Scientist: The target is a phosphatidylinositol kinase from Bacteroidota, possibly a single domain of it: MRKAIVYCHDTEAGLLEESTPGRGYTFTYDKQYMMDRTHDPVSLTMPFREEPYQSGYLFPVFTNMLPEGANRKIVCRSWRLDEKDFFGLLLKIATHDTIGAITVKEVES

The starting minibinder is: SRRARKRRVRERIRELFRRSPEARRLLERGASPEELAAVIGRNLGGDPDVAAFLRPDEPRPFGYLIDSALNSGPLPEELRRQ

Computed backbone of the complex, before any changes:
């Protein structure tokens, strides 16, 4: 199981969990984050709610942050990552200044 | 090209969510990619560009287009304020 804290505009927005590699994903909003009316959801497809989001594949908001095509191959080769390991790739590329507002930080178990 | 088709499909999705209260309600309730694909299929399924990406039993590729369409461009700002 791998976990990451998801930040939106440098504020902790929630917890992303991978229970089964490539197959089991849960995203849970931080309660304090949701209660502050100035905060935006991480995606319009994932509005604020207390019930966790469940998915059999990495949520599109995160997958859309990843490189595609030739760039993906280059990045995966450089970091020695499996091209199918979207979560692992996310952890490598989204830990600092990204194009969007979202960053992630792995939670060590 | 595939890129041009994606761009056209994203704009069709934005227009649907701009015009359709049903589609917006599903989005606001956190509807699954399958449910969103179903409403898109009912409203836009006659468009060959949309049909090329729409897979009801495997919505993952279409989910990327939906998320990209709704979180980029002018429409996402309006929806976020609601």
């Amino acid at each position: 199981m791998r976990k990451a804290i998801v930040y939106c505009h440098d504020t902790e927005a929630g917890l992303l969990e991978e229970s089964t590699p490539g197959r089991g994903y849960t995203f849970t909003y931080d309660k304090q984050y949701m209660m502050d009316r100035t905060h935006d959801p991480v995606s319009l497809t994932m509005p604020f709610r207390e019930e966790p989001y469940q998915s059999g594949y990495l949520f599109p908001v995160f997958t859309n942050m990843l490189p595609e095509g030739a760039n993906r191959k280059i990045v995966c080769r450089s970091w020695r990552l499996d091209e199918k390991d979207f979560f692992g790739l996310l952890l490598k590329i989204a830990t600092h200044d990204t194009i969007g507002a979202i960053t992630v930080k792995e939670v060590e178990s | 090209s595939r890129r041009a088709r994606k761009r056209r499909v994203r704009e069709r999705i934005r227009e649907l969510f701009r015009r359709s209260p049903e589609a917006r309600r599903l989005l606001e309730r956190g509807a699954s990619p399958e449910e969103l694909a179903a409403v898109i299929g009912r409203n836009l399924g006659g468009d060959p560009d949309v049909a090329a990406f729409l897979r009801p039993d495997e919505p993952r590729p279409f989910g990327y287009l939906i998320d990209s369409a709704l979180n980029s461009g002018p429409l996402p700002e309006e929806l976020r304020r609601q």

Colleague: All the structures and binding effects here are inferred by computation, not measured.

Scientist: Binder L70 grazes target L44 and T45, and binder P76 rests against L44. How does binding shift, if at all, with L70Y and P76M?

Colleague: It is predicted to shift downward, so the starting sequence remains the working design. The variant has no reliable pose. Larger side chains may fit poorly beside this target loop, but neither mutation can be singled out.

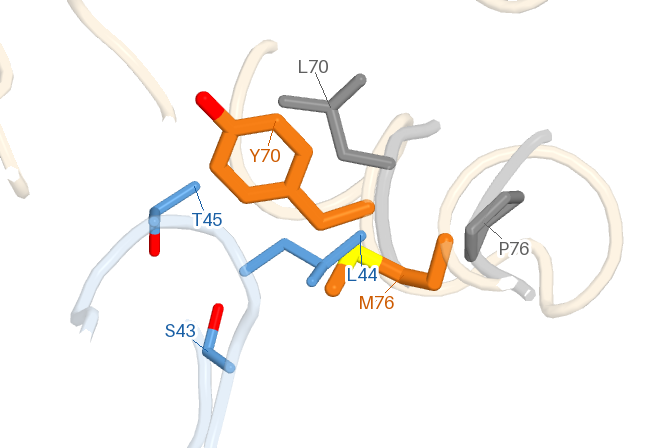
L70Y and P76M on the earlier pose near target S43, L44 and T45, with old side chains gray, new ones orange and target residues blue. Here and below, any dashes link polar atoms that lie close in one sampled model; the text follows the consensus of the predictions, so the two can differ.

Scientist: Binder loop residue G30 lightly touches target T45, P47, R49 and Y53, while binder I66 just reaches T45. Is complex formation favoured by G30N with I66V?

Colleague: It is disfavoured in the prediction, and the binder's placement becomes uncertain. Its loop may need glycine's flexibility, or valine may leave a gap in its packing. Neither is kept.

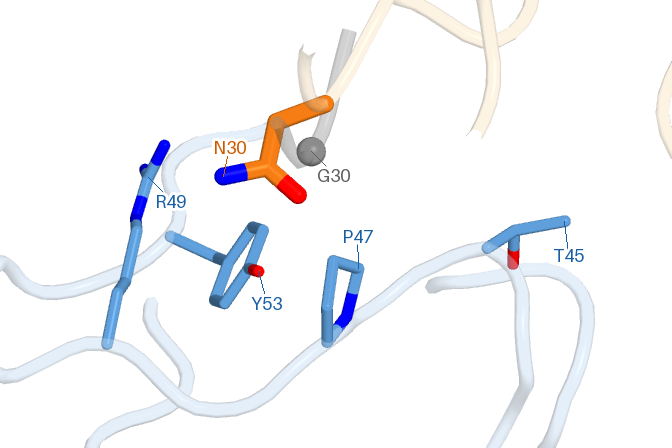
G30N beside target T45, P47, R49 and Y53.

Scientist: Binder P59 brushes target Y57, and binder L79 lies against target L44. With P59L and L79Y, does the variant hold on as well as before?

Colleague: No, it is expected to hold on less well, and both are dropped. No dependable pose emerges. Tyrosine could spoil the fit between the leucines, or losing proline could alter the binder's backbone.

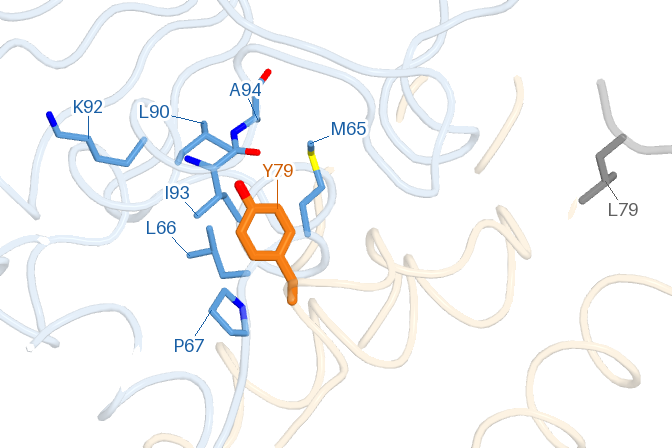
L79Y overlaid on the earlier pose, with target M65, L66, P67, L90, K92, I93 and A94.

Scientist: Binder E28 skims target P47. Binder Y64 leans on P60 and T63 in a target helix and makes a backbone hydrogen bond to target N64. Which way do E28D and Y64S move binding?

Colleague: Predicted binding hardly moves, so the working design stands. D28 still skims P47. S64 loses the ring's packing but keeps the backbone bond and adds a hydrogen bond to target N64, which may compensate.

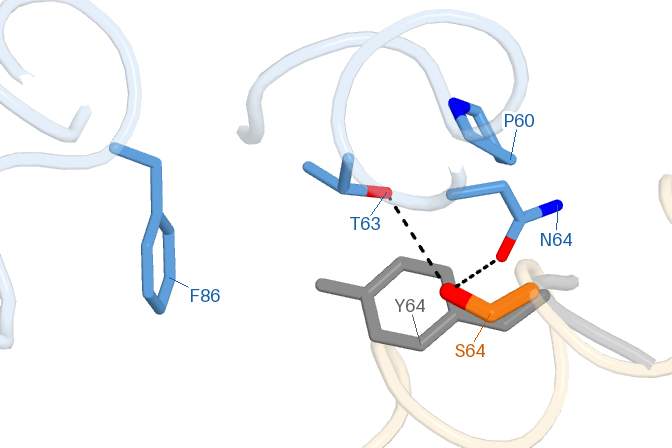
Y64S beside target P60, T63, N64 and F86.

Scientist: Binder R60 lies against the aromatic target residues Y57 and F86. Does R60Q favour or disfavour the complex?

Colleague: Neither; computed binding is about the same, and arginine stays. Glutamine finds no steady target contact here, which suggests that arginine's packing contributes little overall.

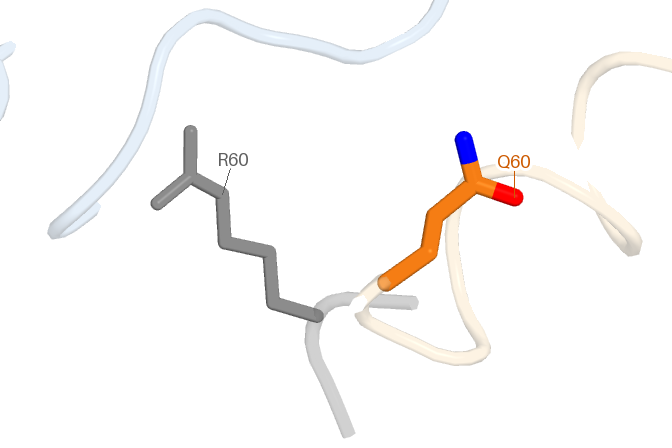
R60Q with the old binder laid onto the new pose and no target residue close enough to draw.

Scientist: Binder N71 sits against target S43, hydrogen bonding to it and to the backbone of target L44. Does the N71M variant hold on as well?

Colleague: No, its predicted hold is weaker, with no trustworthy pose, so asparagine stays. Methionine cannot reproduce the amide's hydrogen bonding, which probably matters against this loop's polar groups.

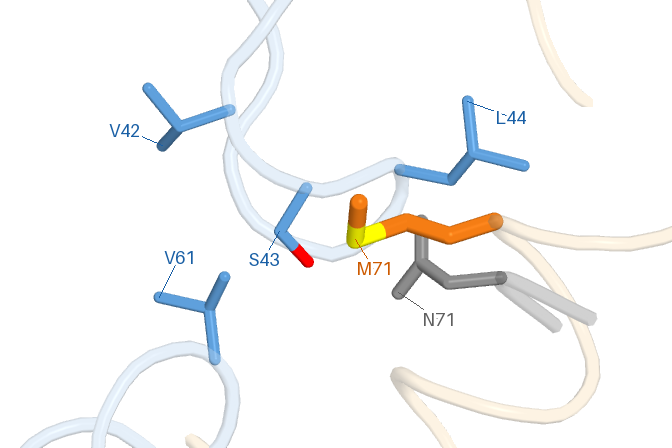
N71M near target V42, S43, L44 and V61.

Scientist: Back at binder R60, against target Y57 and F86, how does binding shift with R60M?

Colleague: Downward in the model, and the mutation is left behind. The pose is unresolved. Since glutamine is tolerated, the trouble may be losing polarity rather than losing charge.

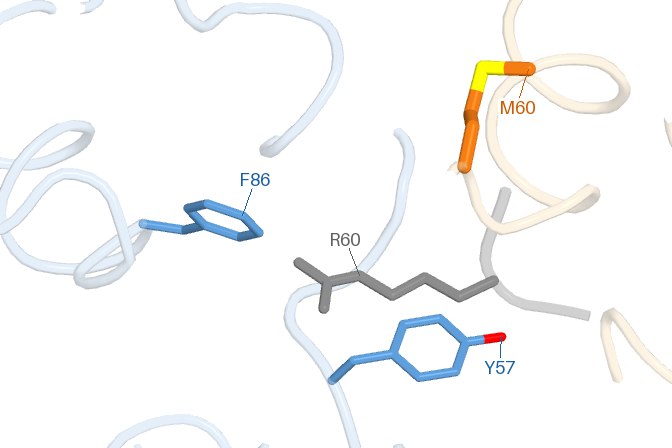
R60M placed on the earlier pose beside target Y57 and F86.

Scientist: Binder P59 has only a light contact with target Y57, while binder R80 rests on target L44. Do P59K and R80G favour complex formation?

Colleague: They are predicted to disfavour it, and neither is retained. There is no clear pose to inspect. Glycine removes the side chain that meets L44 and may loosen the binder's helix, though lysine could also contribute.

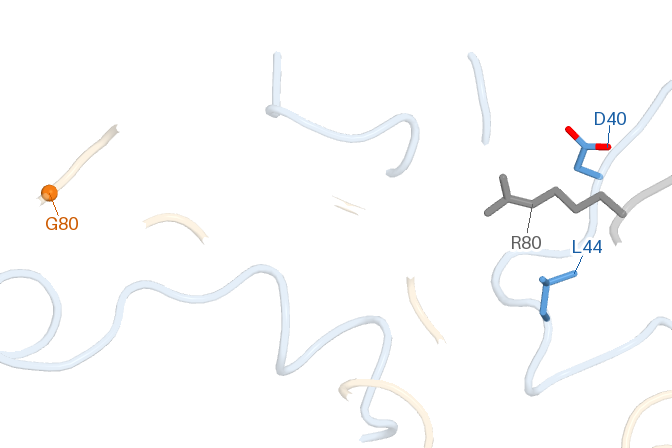
R80G overlaid on the earlier pose near target D40 and L44.

Scientist: Binder N71 hydrogen bonds to target S43 and L44, and binder L79 presses against L44. Is the hold maintained with N71R and L79F?

Colleague: No, the modelled hold weakens and the pose is uncertain, so both are discarded. Each replacement is bulkier, and arginine may overshoot the hydrogen bond partners that asparagine reaches.

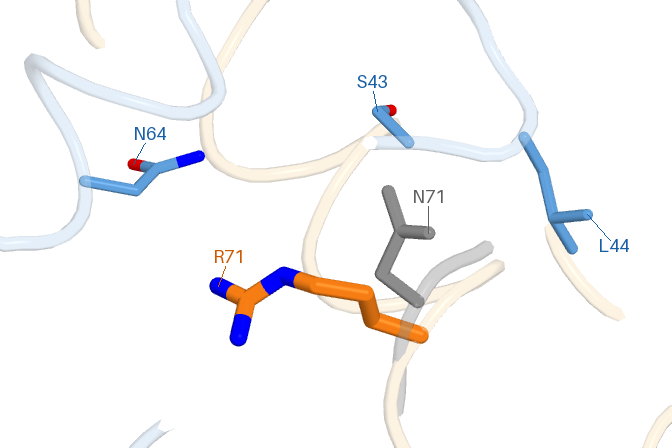
N71R placed on the earlier pose with target S43, L44 and N64.

Scientist: Binder Y64 covers target P60 and T63, with a backbone bond to target N64, and binder P76 meets target L44. How does binding respond to Y64N with P76A?

Colleague: Predicted binding shifts far upward, and this becomes the working design. Binder N64 nestles against target T63 and N64, keeping the backbone bond, while A76 only grazes L44. Binder P33, L70 and N71 gain packing against target P60, T45 and L44 respectively, although binder L27 loses its packing on L44. The smaller residues may let the interface settle differently, but the credit belongs to the pair.

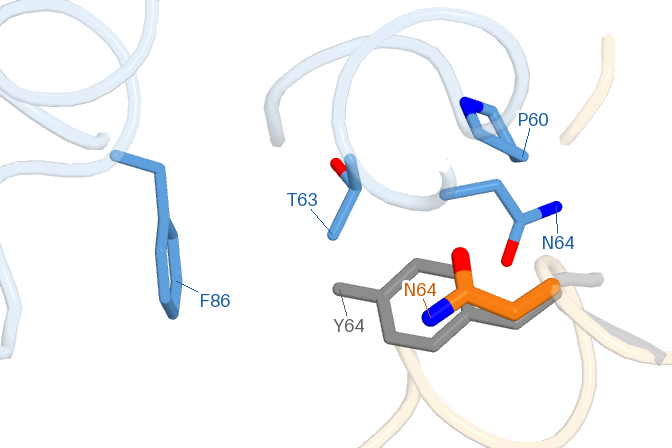
Y64N beside target P60, T63, N64 and F86.

Scientist: Binder A31, in a loop, just reaches target T45. Is the complex favoured or disfavoured by A31I?

Colleague: Favoured, by the prediction, so A31I joins the working design. Isoleucine itself only brushes target T45, R49 and Y53. However, binder P33 gains packing against target M46 and Y53, and binder L36 takes over from binder L27 against T45. The benefit may be indirect, with the branched side chain repositioning the neighbouring binder helix.

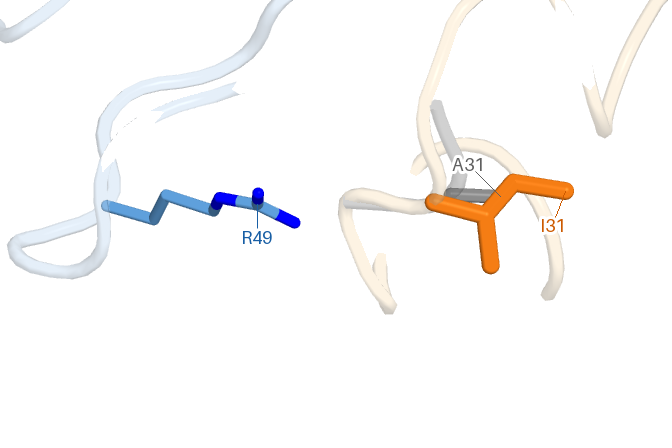
A31I near target R49.

Scientist: Binder P33 now sits against target M46, Y53, F59 and P60, and binder R60 against target Y57 and F86. Does a variant with P33M and R60Q hold on as well?

Colleague: Yes, and even better in the model, so both carry forward. M33 lies against target T45 and P60. Q60 contacts target Y57 and T63, hydrogen bonding to T63 and the backbone of target L58. Glutamine alone makes no such bonds in the starting design, so its usefulness may depend on its surroundings. Its share cannot be separated from methionine's.

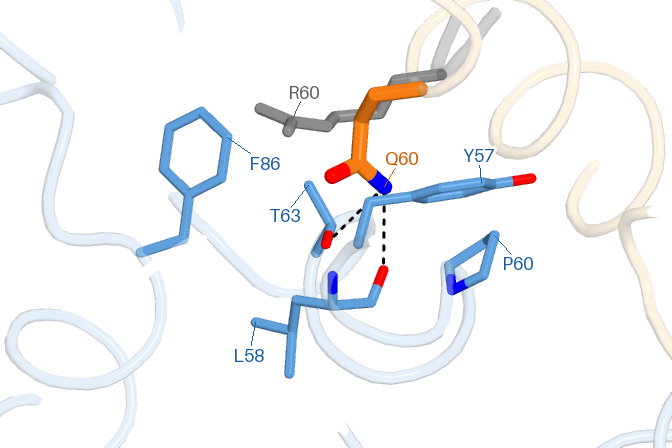
R60Q among target Y57, L58, P60, T63 and F86.

Scientist: Binder L27 skims target L44, T45 and P47. Binder D67 hydrogen bonds to target S43, T45 and N64 and fits against T45, P60 and V61. Where does binding go with L27N and D67L?

Colleague: Steeply downward in the prediction, with no reliable pose, and neither is kept. Leucine cannot make the hydrogen bonds by which aspartate bridges the target's loop and helix. That is a plausible cause, though L27N may also disturb the binder's own packing.

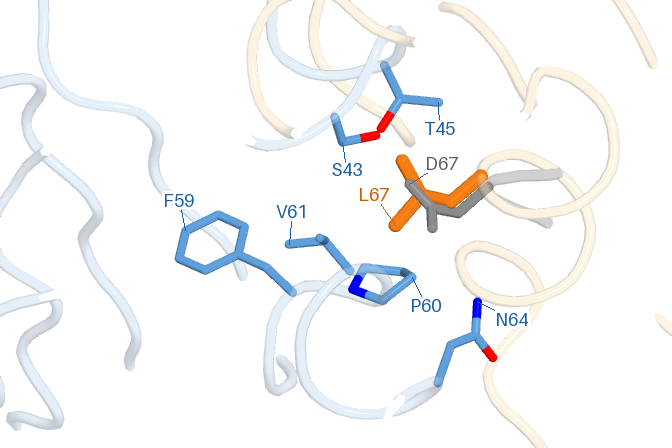
D67L overlaid on the earlier pose among target S43, T45, F59, P60, V61 and N64.

Scientist: Binder E28 has a glancing contact with target P47, and binder L70 rests on target T45. Do E28R and L70F favour association?

Colleague: They are computed to disfavour it, so the working design stands. R28 still grazes P47 and F70 still rests on T45, leaving the decline unexplained by the contacts.

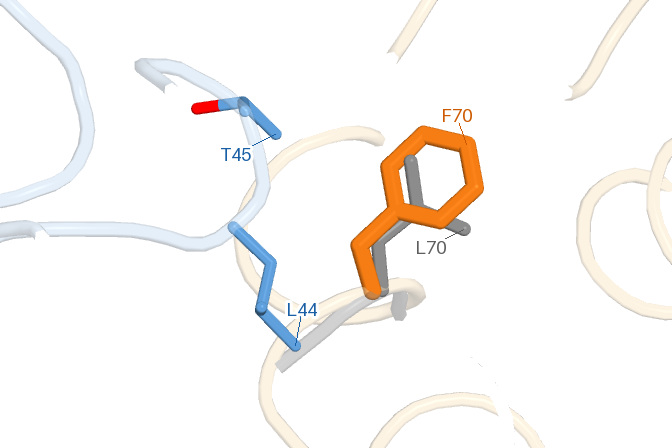
L70F beside target L44 and T45.

Scientist: Binder Q60 meets target Y57 and T63 and hydrogen bonds to T63 and the L58 backbone. Does the Q60I variant keep its hold?

Colleague: No, it is expected to hold on far less well, and glutamine stays. Isoleucine has no stable target contact, and binder N64 also loses its packing against target T63. A branched hydrocarbon cannot replace the amide's hydrogen bonds, which probably help seat this part of the helix.

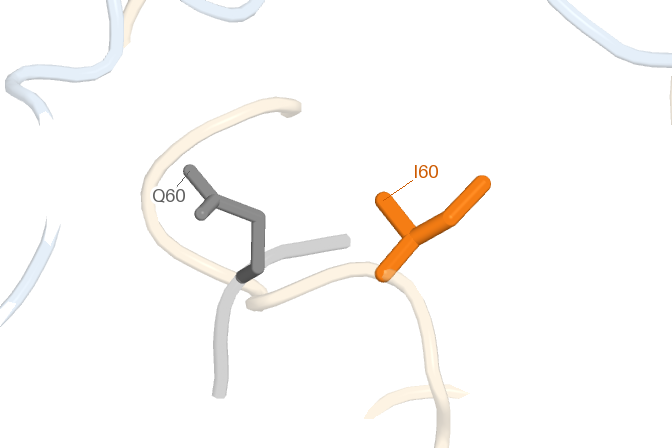
Q60I with the old binder laid onto the new pose and no target residue near enough to show.

Scientist: With binder L70 against target T45, how does binding shift for L70F alone?

Colleague: Predicted binding falls, so leucine remains. F70 still meets T45, and binder L27 even gains packing there, so the contacts offer no clear explanation. The rigid ring may fit less comfortably. Either way, L70F is unfavourable without E28R.

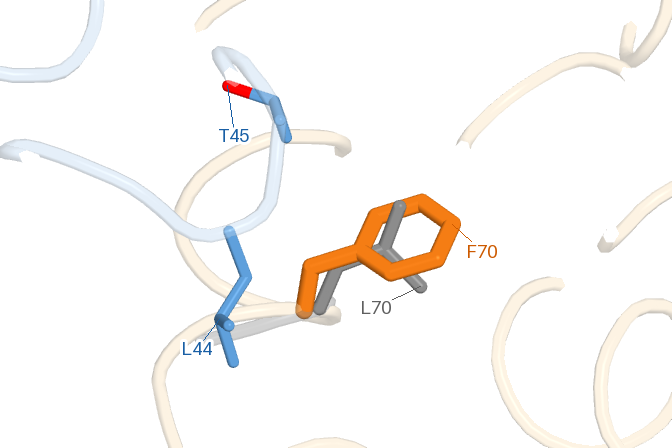
L70F as a single mutation, near target L44 and T45.

Scientist: Binder G30 now makes a backbone hydrogen bond to target R49, and binder I66 lightly touches target T45. Is complex formation favoured by G30W with I66Q?

Colleague: It is strongly disfavoured in the model, with no convincing pose, and both are dropped. Tryptophan may distort the binder loop that meets R49, or glutamine may weaken hydrophobic packing within the binder.

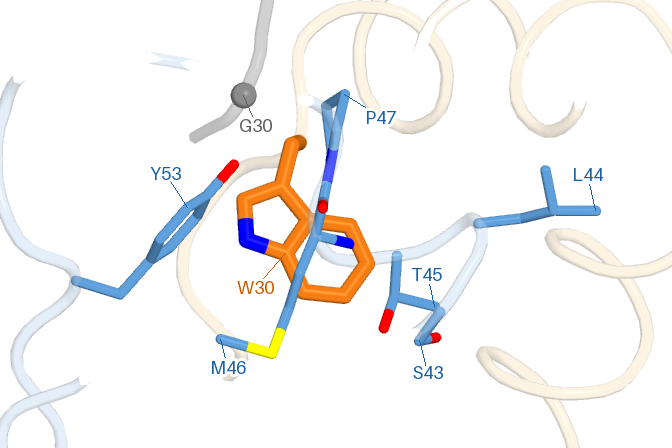
G30W placed on the earlier pose with target S43, L44, T45, M46, P47 and Y53.

Scientist: Binder Q60 hydrogen bonds to target L58 and T63, and binder D67 to target S43, T45 and N64. Does the hold stay as good with Q60T and D67L?

Colleague: No, the predicted hold is much weaker, and the working design is unchanged. The variant cannot be placed reliably. Threonine may be too short to reach glutamine's partners, and leucine's side chain cannot hydrogen bond, so both polar anchors could be lost.

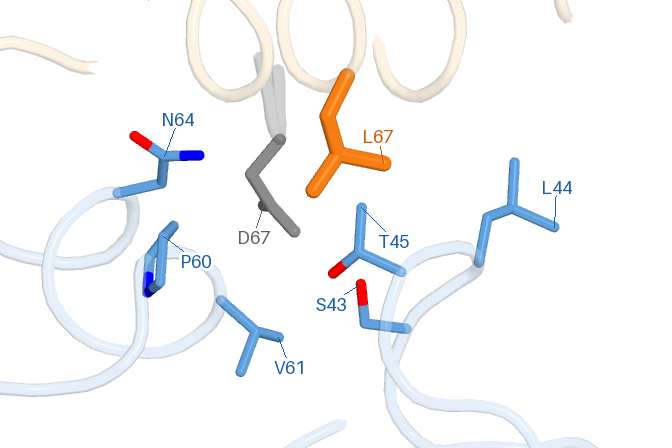
D67L among target S43, L44, T45, P60, V61 and N64.

Scientist: Which design comes out best overall?

Colleague: The one carrying A31I, P33M, R60Q, Y64N and P76A. It is predicted to bind far better than the start, with a confidently modelled interface.

Its sequence is: SRRARKRRVRERIRELFRRSPEARRLLERGISMEELAAVIGRNLGGDPDVAAFLRPDEPQPFGNLIDSALNSGPLAEELRRQ

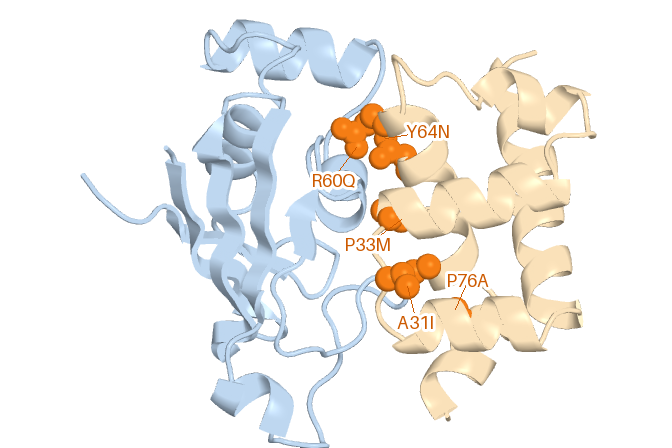
The final complex, with the target pale blue, the binder pale orange and side chains that differ from the start as orange spheres.

Scientist: What does this target want from a binder?

Colleague: The predictions favour a helix presenting polar side chains of the appropriate reach. Binder D67 bridges target S43, T45 and N64, binder N71 bonds to target S43 and the L44 backbone, and binder Q60, in the final setting, bonds to target T63 and the L58 backbone. Binder position 64 needs no aromatic ring, as a compact asparagine fits against target T63 and N64.

Around these, the models favour nonaromatic packing: binder M33 against target T45 and P60, binder P59 against Y57, binder L70 against T45, and binder L79 and R80 against L44. In the binder's loop, glycine at 30 offers its backbone to target R49, and isoleucine at 31 seems to help nearby residues pack.

The clearest things to avoid are hydrophobic replacements at binder positions 60 and 71 and phenylalanine at 70. Leucine at 67, larger residues at 30, aromatics at 79 and glycine at 80 also accompany weaker predicted binding, though each appears only alongside another mutation.